User: The target is a DUF3876 domain-containing protein from Saprospirales.

Target sequence: MKTKWSLAFLTVLVLTLTACHDYFDYDDLAFVGAWESNKYYVEVYEDGYGYYQKRHRPGVECEVRIKKRKIVFDWPGGRKAFCIDAPPSIEINTGEVFMILDGRKFYRL

Starting nanobody, numbered sequentially: QLQLVESGGGLVQAGGSMRLSCAASRDVLFYTMGWHRQAPGKQRELVAKIFNGSTDYADSVKGRFTISRDNTKNTVYLQMNSLKVEDTAVYYCAAEHIRARPETWGQGTQVTVSS

The two are predicted to dock like this:
């Protein structure tokens, strides 16, 4: 993976490429935590980093970005983007916190 | 939360066989699943564990016990053959997440082997 943008270029890029930035705001804090589905295990941290693991594969530490309808896990050797079909919410029957990414339910641990 | 429920314990004569089941409330793909046992007056000890098809056994049960997993039923089994009186214990199912802690334990099921 290529190195990160320089500090000066990063500042210009943030202003020119849309409102995409690497930090979460308060709306994005609902994504913080450890989450598990039947295929993926992910962690999202307040500082914009996280962990991504597909079943039967080693996990990787990564950067996490939340865009309009996507959450992206990005690391030196690759990336995984999920469509956010449902943001974190409470499942009425169980009281558990879940979200739906790429049509797949993730439960917060 | 992940919940584990053991079943299948009971009374069996020495030399007999018994199969324990551990039903998980969710997919346990990211967990090392294990069976532990605790005899009266003794410390709890690992009996068998399984992760991604890889298995490991305590020396005292090798060749007699088999751990297996049915991912379609979220269930882990312990097949116990050639049972001995020394196998008498409460058997516990445990799940250790590859990253998240602490371990999750079932309630235990009693296995009693009579001579």
């Amino acid at each position: 993976m290529k190195t990160k943008w320089s500090l000066a270029f990063l500042t210009v890029l943030v202003l020119t490429l849309t409102a995409c930035h690497d930090y979460f705001d308060y709306d994005d804090l609902a994504f913080v935590g450890a989450w598990e589905s039947n295929k993926y295990y992910v962690e999202v941290y307040e500082d914009g980093y996280g962990y991504y693991q597909k079943r039967h594969r080693p996990g990787v530490e990564c950067e996490v970005r939340i865009k309009k309808r996507k959450i992206v896990f990005d690391w030196p050797g690759g990336r995984k983007a999920f469509c956010i079909d449902a943001p974190p919410s409470i499942e009425i029957n169980t009281g558990e916190v879940f979200m739906i990414l790429d049509g797949r339910k993730f439960y917060r641990l | 939360q992940l919940q584990l429920v053991e079943s299948g314990g009971g009374l069996v004569q020495a030399g007999g066989s018994m199969r324990l089941s551990c039903a998980a409330s969710r997919d346990v793909l990211f967990y090392t699943m294990g069976w532990h046992r605790q005899a009266p007056g003794k410390q709890r000890e690992l009996v068998a564990k399984i992760f991604n098809g890889s298995t490991d056994y305590a020396d005292s049960v090798k060749g007699r016990f088999t751990i297996s997993r049915d991912n379609t039923k979220n269930t882990v089994y312990l097949q116990m053959n050639s049972l001995k009186v020394e196998d008498t214990a409460v058997y516990y199912c445990a799940a250790e997440h590859i990253r998240a802690r602490p371990e999750t334990w079932g309630q235990g099921t009693q296995v009693t082997v009579s001579s």

Advisor: All structures and binding effects here are predicted, not measured.

User: Is R99Y in the binder's CDR3 a swap I'd regret ordering?

Advisor: Probably; predicted binding gets far worse. R99 forms a salt bridge with target E43 and lies against target Y41 and Y51. With tyrosine, no reliable complex emerges, plausibly because a neutral ring cannot replace that charge pairing. The starting design remains our reference.

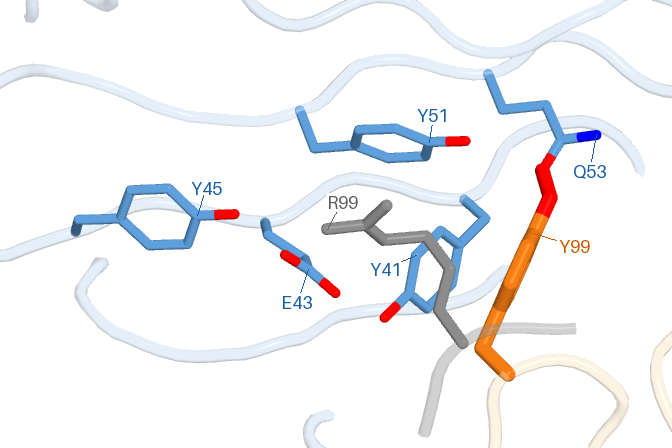
R99Y near target Y41, E43 and Y51, with the old side chain gray, the new one orange and target residues blue. Throughout, dashed lines are the polar contacts of just the one model drawn; the discussion ignores those that don't recur across predictions.

User: Give me a call on Y31R in CDR1: keep, cut, or indifferent?

Advisor: Cut; modelled binding worsens sharply. Y31 rests against target E36 and hydrogen-bonds to it. Arginine might seem a natural partner for glutamate, but this design has no dependable placement, suggesting that tyrosine's shape matters.

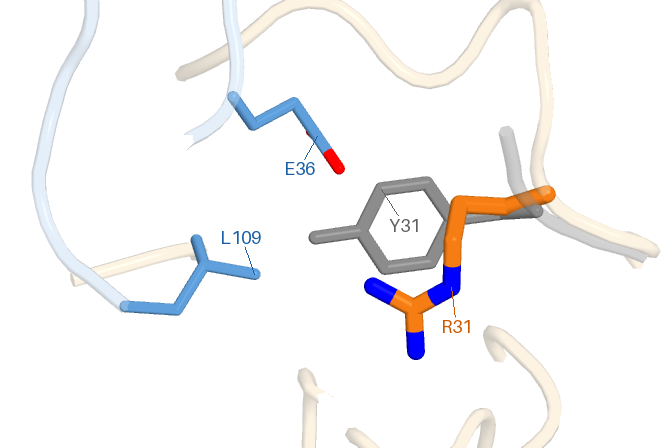
Y31R overlaid on the reference pose, beside target E36 and L109.

User: Hypothetically, would R26F in CDR1 make binding worse or better?

Advisor: Far worse, by prediction. R26 makes a salt bridge with target E96 and leans on target Y107. Phenylalanine could offer packing but no charge, which may be why the design finds no convincing fit.

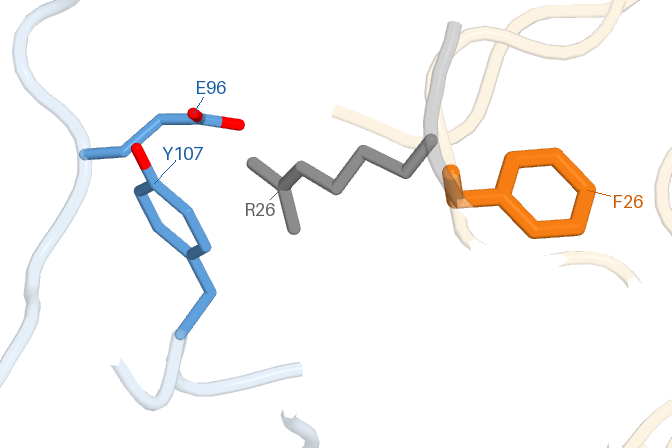
R26F overlaid on the reference pose, beside target E96 and Y107.

User: Would I regret ordering H97P in CDR3?

Advisor: Probably; expected binding falls steeply. H97 hydrogen-bonds to target E36 while touching target Y41 and L109. Proline cannot donate that bond and may distort the loop, though the complex is too uncertain to show this.

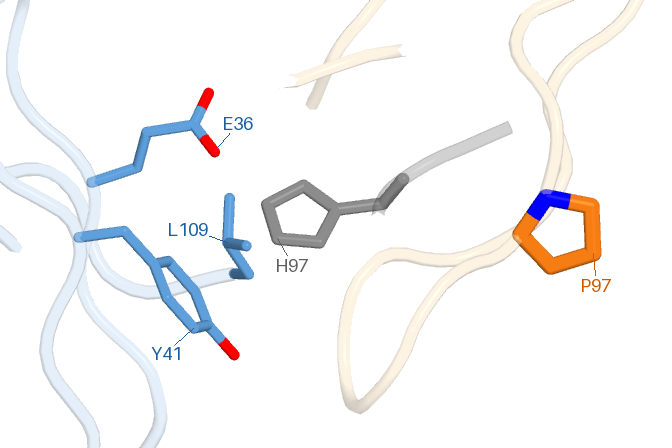
H97P overlaid on the reference pose, among target E36, Y41 and L109.

User: Keep, cut, or indifferent on D27Y in CDR1?

Advisor: Cut; computed binding worsens. D27 sits against target N38, in a loop. Tyrosine adds bulk and removes a charge, and without a trustworthy structure either could be responsible.

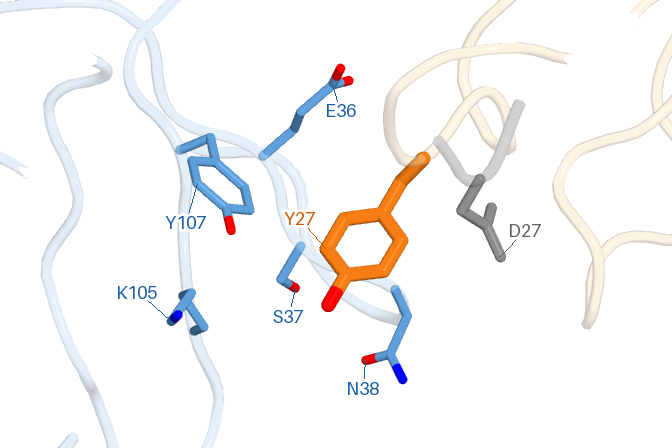
D27Y near target S37, N38 and Y107.

User: Would I98V in CDR3 make this a worse binder or a better one?

Advisor: Worse, the predictions say. I98 only grazes target Q53, and the shorter valine leaves the binder's placement unresolved. So light a contact doesn't explain the loss.

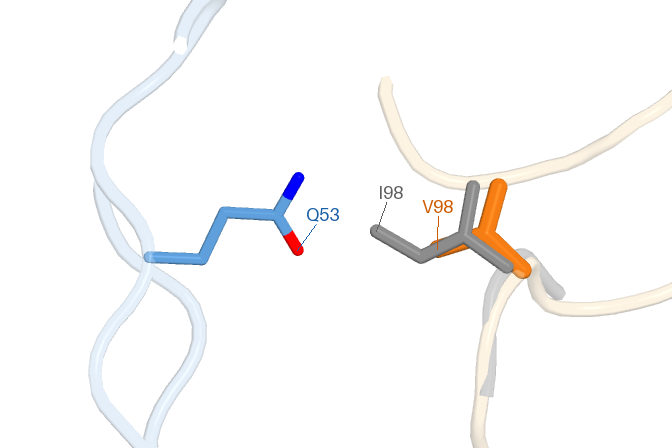
I98V beside target Q53.

User: Is L29F in CDR1 something I'd regret, binding-wise?

Advisor: No, it improves predicted binding. L29 lies against target R55; phenylalanine keeps that contact and also reaches target H56, while binder D27 gains a salt bridge with R55. The broad ring may seat CDR1 better against this target loop. This design becomes the reference.

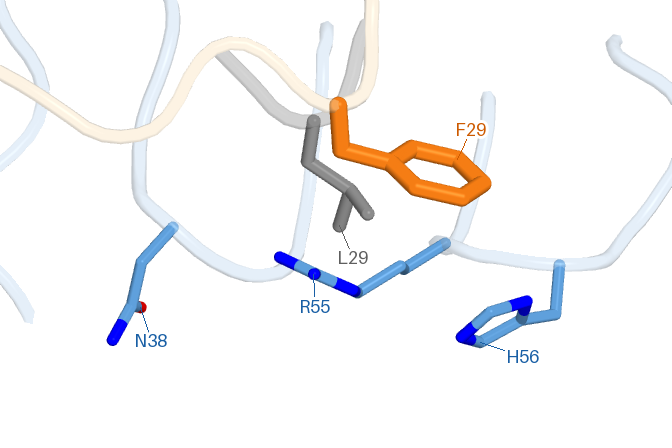
L29F near target N38, R55 and H56.

User: What's your call on D27N?

Advisor: Indifferent; modelled binding is about flat. Asparagine gives up the salt bridge with target R55 and rests on target N38. Binder F29 trades target H56 for N38, and binder F30 picks up target K54, so new packing may offset the losses. The reference keeps D27.

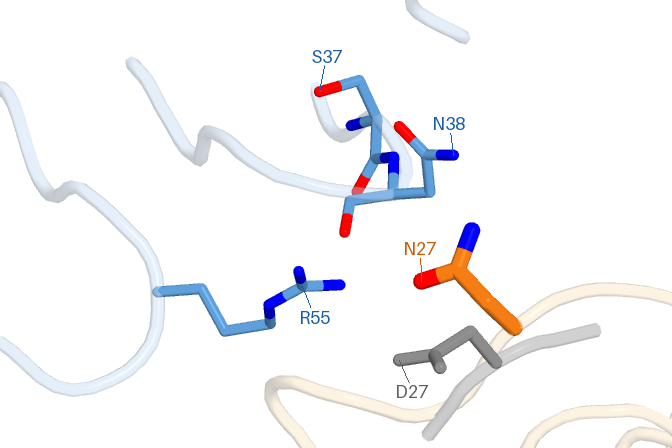
D27N near target S37, N38 and R55.

User: Hypothetically, is binding worse or better with R99D?

Advisor: Much worse, as computed, with no settled pose. Aspartate puts a negative charge where arginine pairs with target E43, and is probably too short to cover target Y41 and Y51.

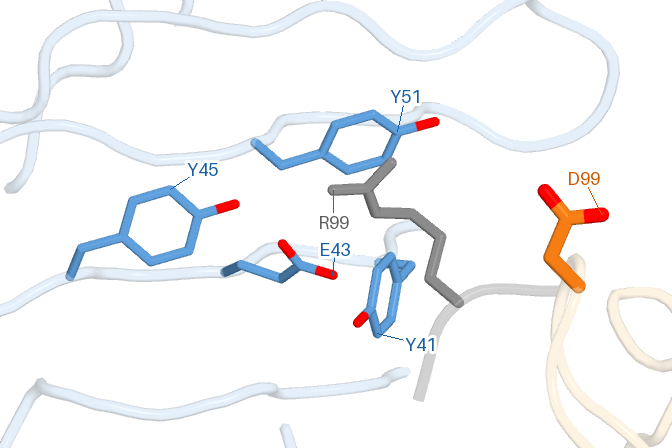
R99D overlaid on the reference pose, near target Y41, E43 and Y51.

User: Would H97N be an order I'd regret?

Advisor: Probably; predicted binding drops a long way, and the fit becomes uncertain. Asparagine can donate a hydrogen bond, but may lack histidine's reach toward target E36 or its ring surface against target Y41 and L109.

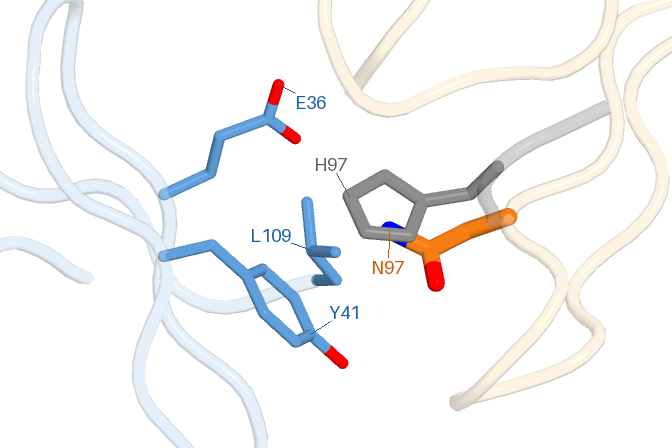
H97N among target E36, Y41 and L109.

User: And H97L: keep, cut, or indifferent?

Advisor: Cut; expected binding is far weaker, again without a reliable complex. Leucine could suit target Y41 and L109 but cannot hydrogen-bond to target E36. Histidine seems to supply polarity and packing together.

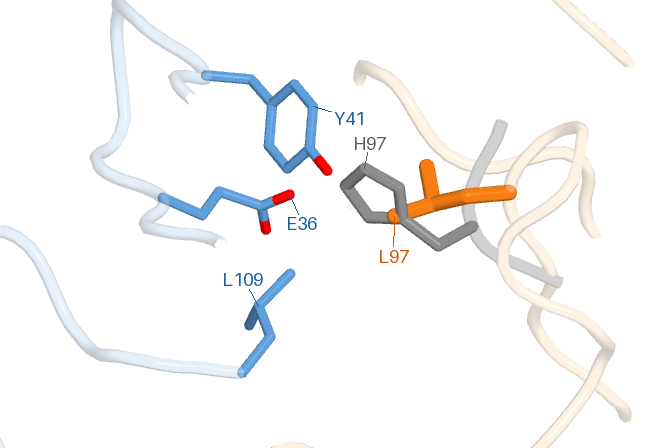
H97L overlaid on the reference pose, among target E36, Y41 and L109.

User: Would F30M in CDR1 make binding worse or better?

Advisor: Better, by prediction. F30 touches target E36, K39, Y40, Y41, Q53 and R55, whereas methionine keeps only Y41 and Q53. Binder F29 leaves target H56 and spreads over target N38, K39 and Y40. Binder R99 loses its packing against target E43 but keeps the salt bridge. A slimmer, flexible side chain may give the neighbouring ring room to settle. The reference now carries L29F and F30M.

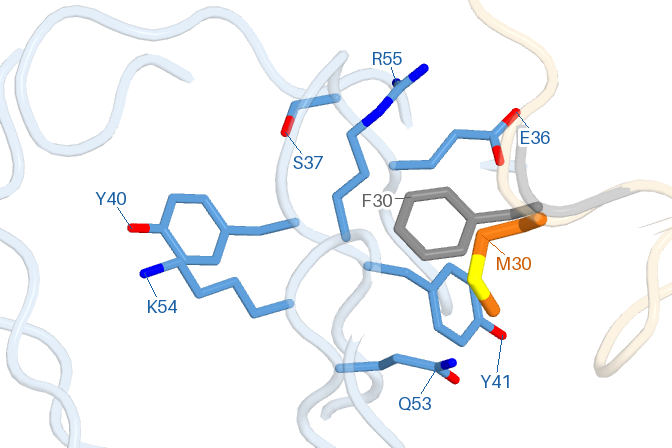
F30M near target E36, Y40, Y41, Q53 and R55.

User: Would I regret going back to leucine with F29L?

Advisor: Probably; computed binding is far worse. F29 now covers target N38, K39, Y40 and R55, while the leucine design cannot be placed with confidence. The smaller side chain likely cannot span that patch.

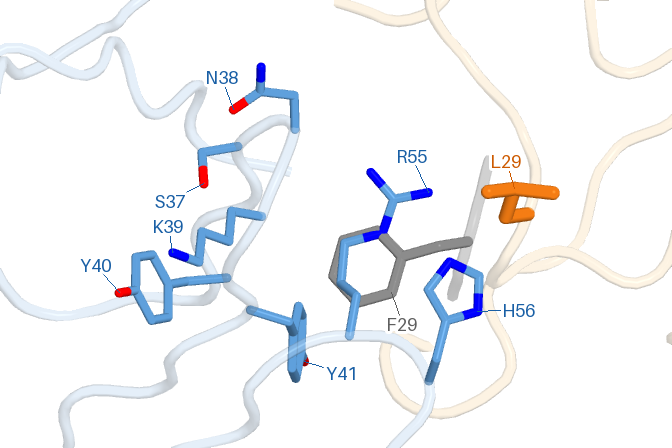
F29L near target N38, K39, Y40 and R55.

User: Give me a call on P102V in CDR3.

Advisor: Keep; predicted binding improves. P102 has no consistent contact with the target, and valine merely brushes target L109, which hardly explains the gain. Removing proline's backbone constraint might help the loop. The swap joins the reference.

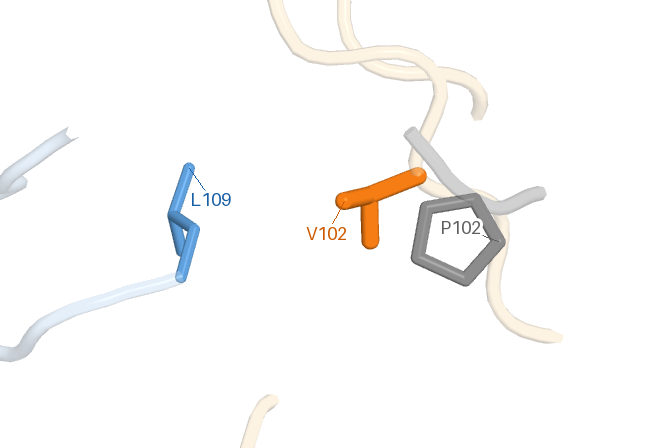
P102V beside target L109.

User: With V102 in place, would F29L be worse or better?

Advisor: Far worse in the model. Of the ring's target contacts, leucine retains only R55. Binder Y31 loses its hydrogen bond to target E36, binder D27 leaves target N38, and binder M30 trades target Q53 for E36. Binder R99 gains packing on target E43 and a salt bridge with target E61, apparently too little to compensate. The ring seems to position the rest of CDR1.

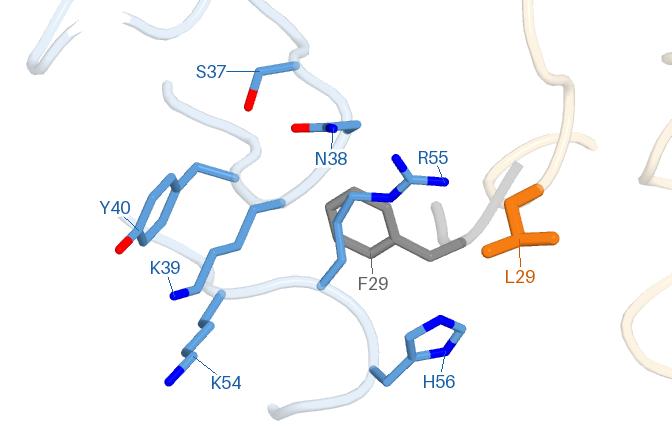
F29L with target N38, K39, Y40, K54 and R55.

User: Is N52E in CDR2 something I'd regret ordering?

Advisor: Not really; expected binding is about unchanged. N52 hydrogen-bonds to target H56 in the starting design, but has no stable target contact in the current reference, and glutamate finds none either. N52 stays.

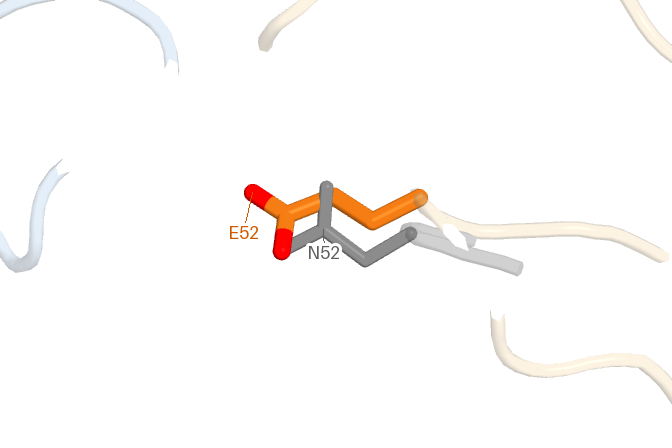
N52E, with no target residue close enough to draw.

User: Keep, cut, or indifferent on M30D?

Advisor: Cut; modelled binding worsens greatly. Methionine's packing against target Y41 and Q53 gives way to a negative charge near target E36, which probably repels it. Binder D27 and F29 both lose target N38, and F29 also loses target K39. New contacts from binder F29, R99 and V102 to target H56, E43 and L109, respectively, don't appear to make up for it.

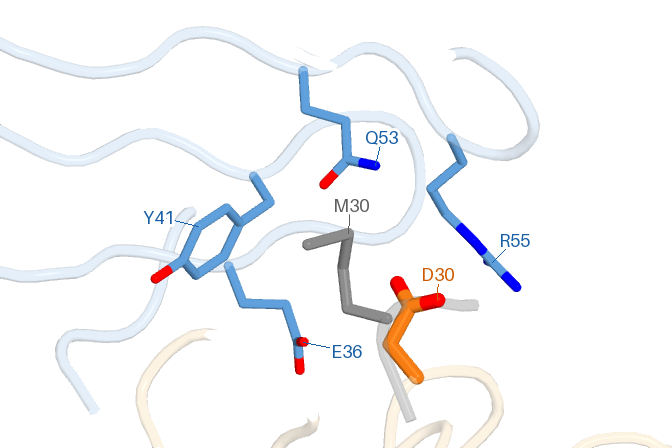
M30D near target E36, Y41, Q53 and R55.

User: Which design comes out best overall?

Advisor: The one carrying L29F, F30M and P102V. It is predicted to bind far better than the start, with a confidently modelled interface.

Its sequence: QLQLVESGGGLVQAGGSMRLSCAASRDVFMYTMGWHRQAPGKQRELVAKIFNGSTDYADSVKGRFTISRDNTKNTVYLQMNSLKVEDTAVYYCAAEHIRARVETWGQGTQVTVSS

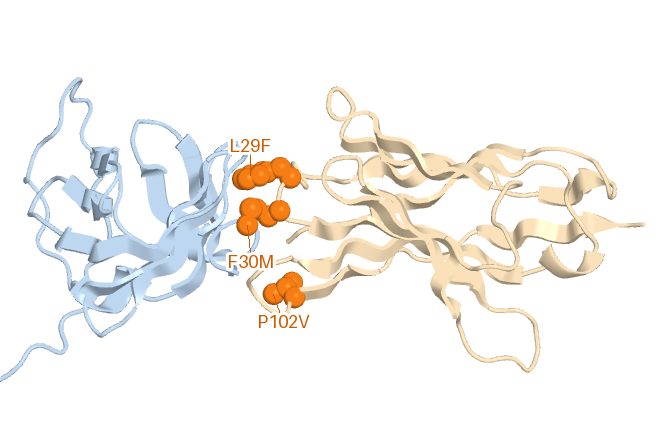
The whole final complex, with the target pale blue, the binder pale orange and the side chains changed by L29F, F30M and P102V as orange spheres.

User: What does this target want from a binder?

Advisor: The predictions favor an interface carried by CDR1 and CDR3, with a suitable partner for each of the target's glutamates at the site. Binder R26 and R99 pair with target E96 and E43 while lying against nearby tyrosines, and binder Q1 adds a backbone hydrogen bond to E96. Target E36 appears to prefer hydrogen-bonding rings, supplied by binder Y31 and H97.

For packing, they favor an aromatic ring at binder position 29, across target N38, K39, Y40 and R55, beside a flexible, nonpolar methionine at binder position 30. Elsewhere on the binder, isoleucine does better than valine at 98, and valine better than proline at 102. Position 27 accepts aspartate or asparagine, and 52 asparagine or glutamate.

They argue against replacing binder R26, Y31, H97 or R99, shrinking F29 to leucine, putting a bulky tyrosine at 27, or placing an acid at 30 or 99, close to the target's own negative charges.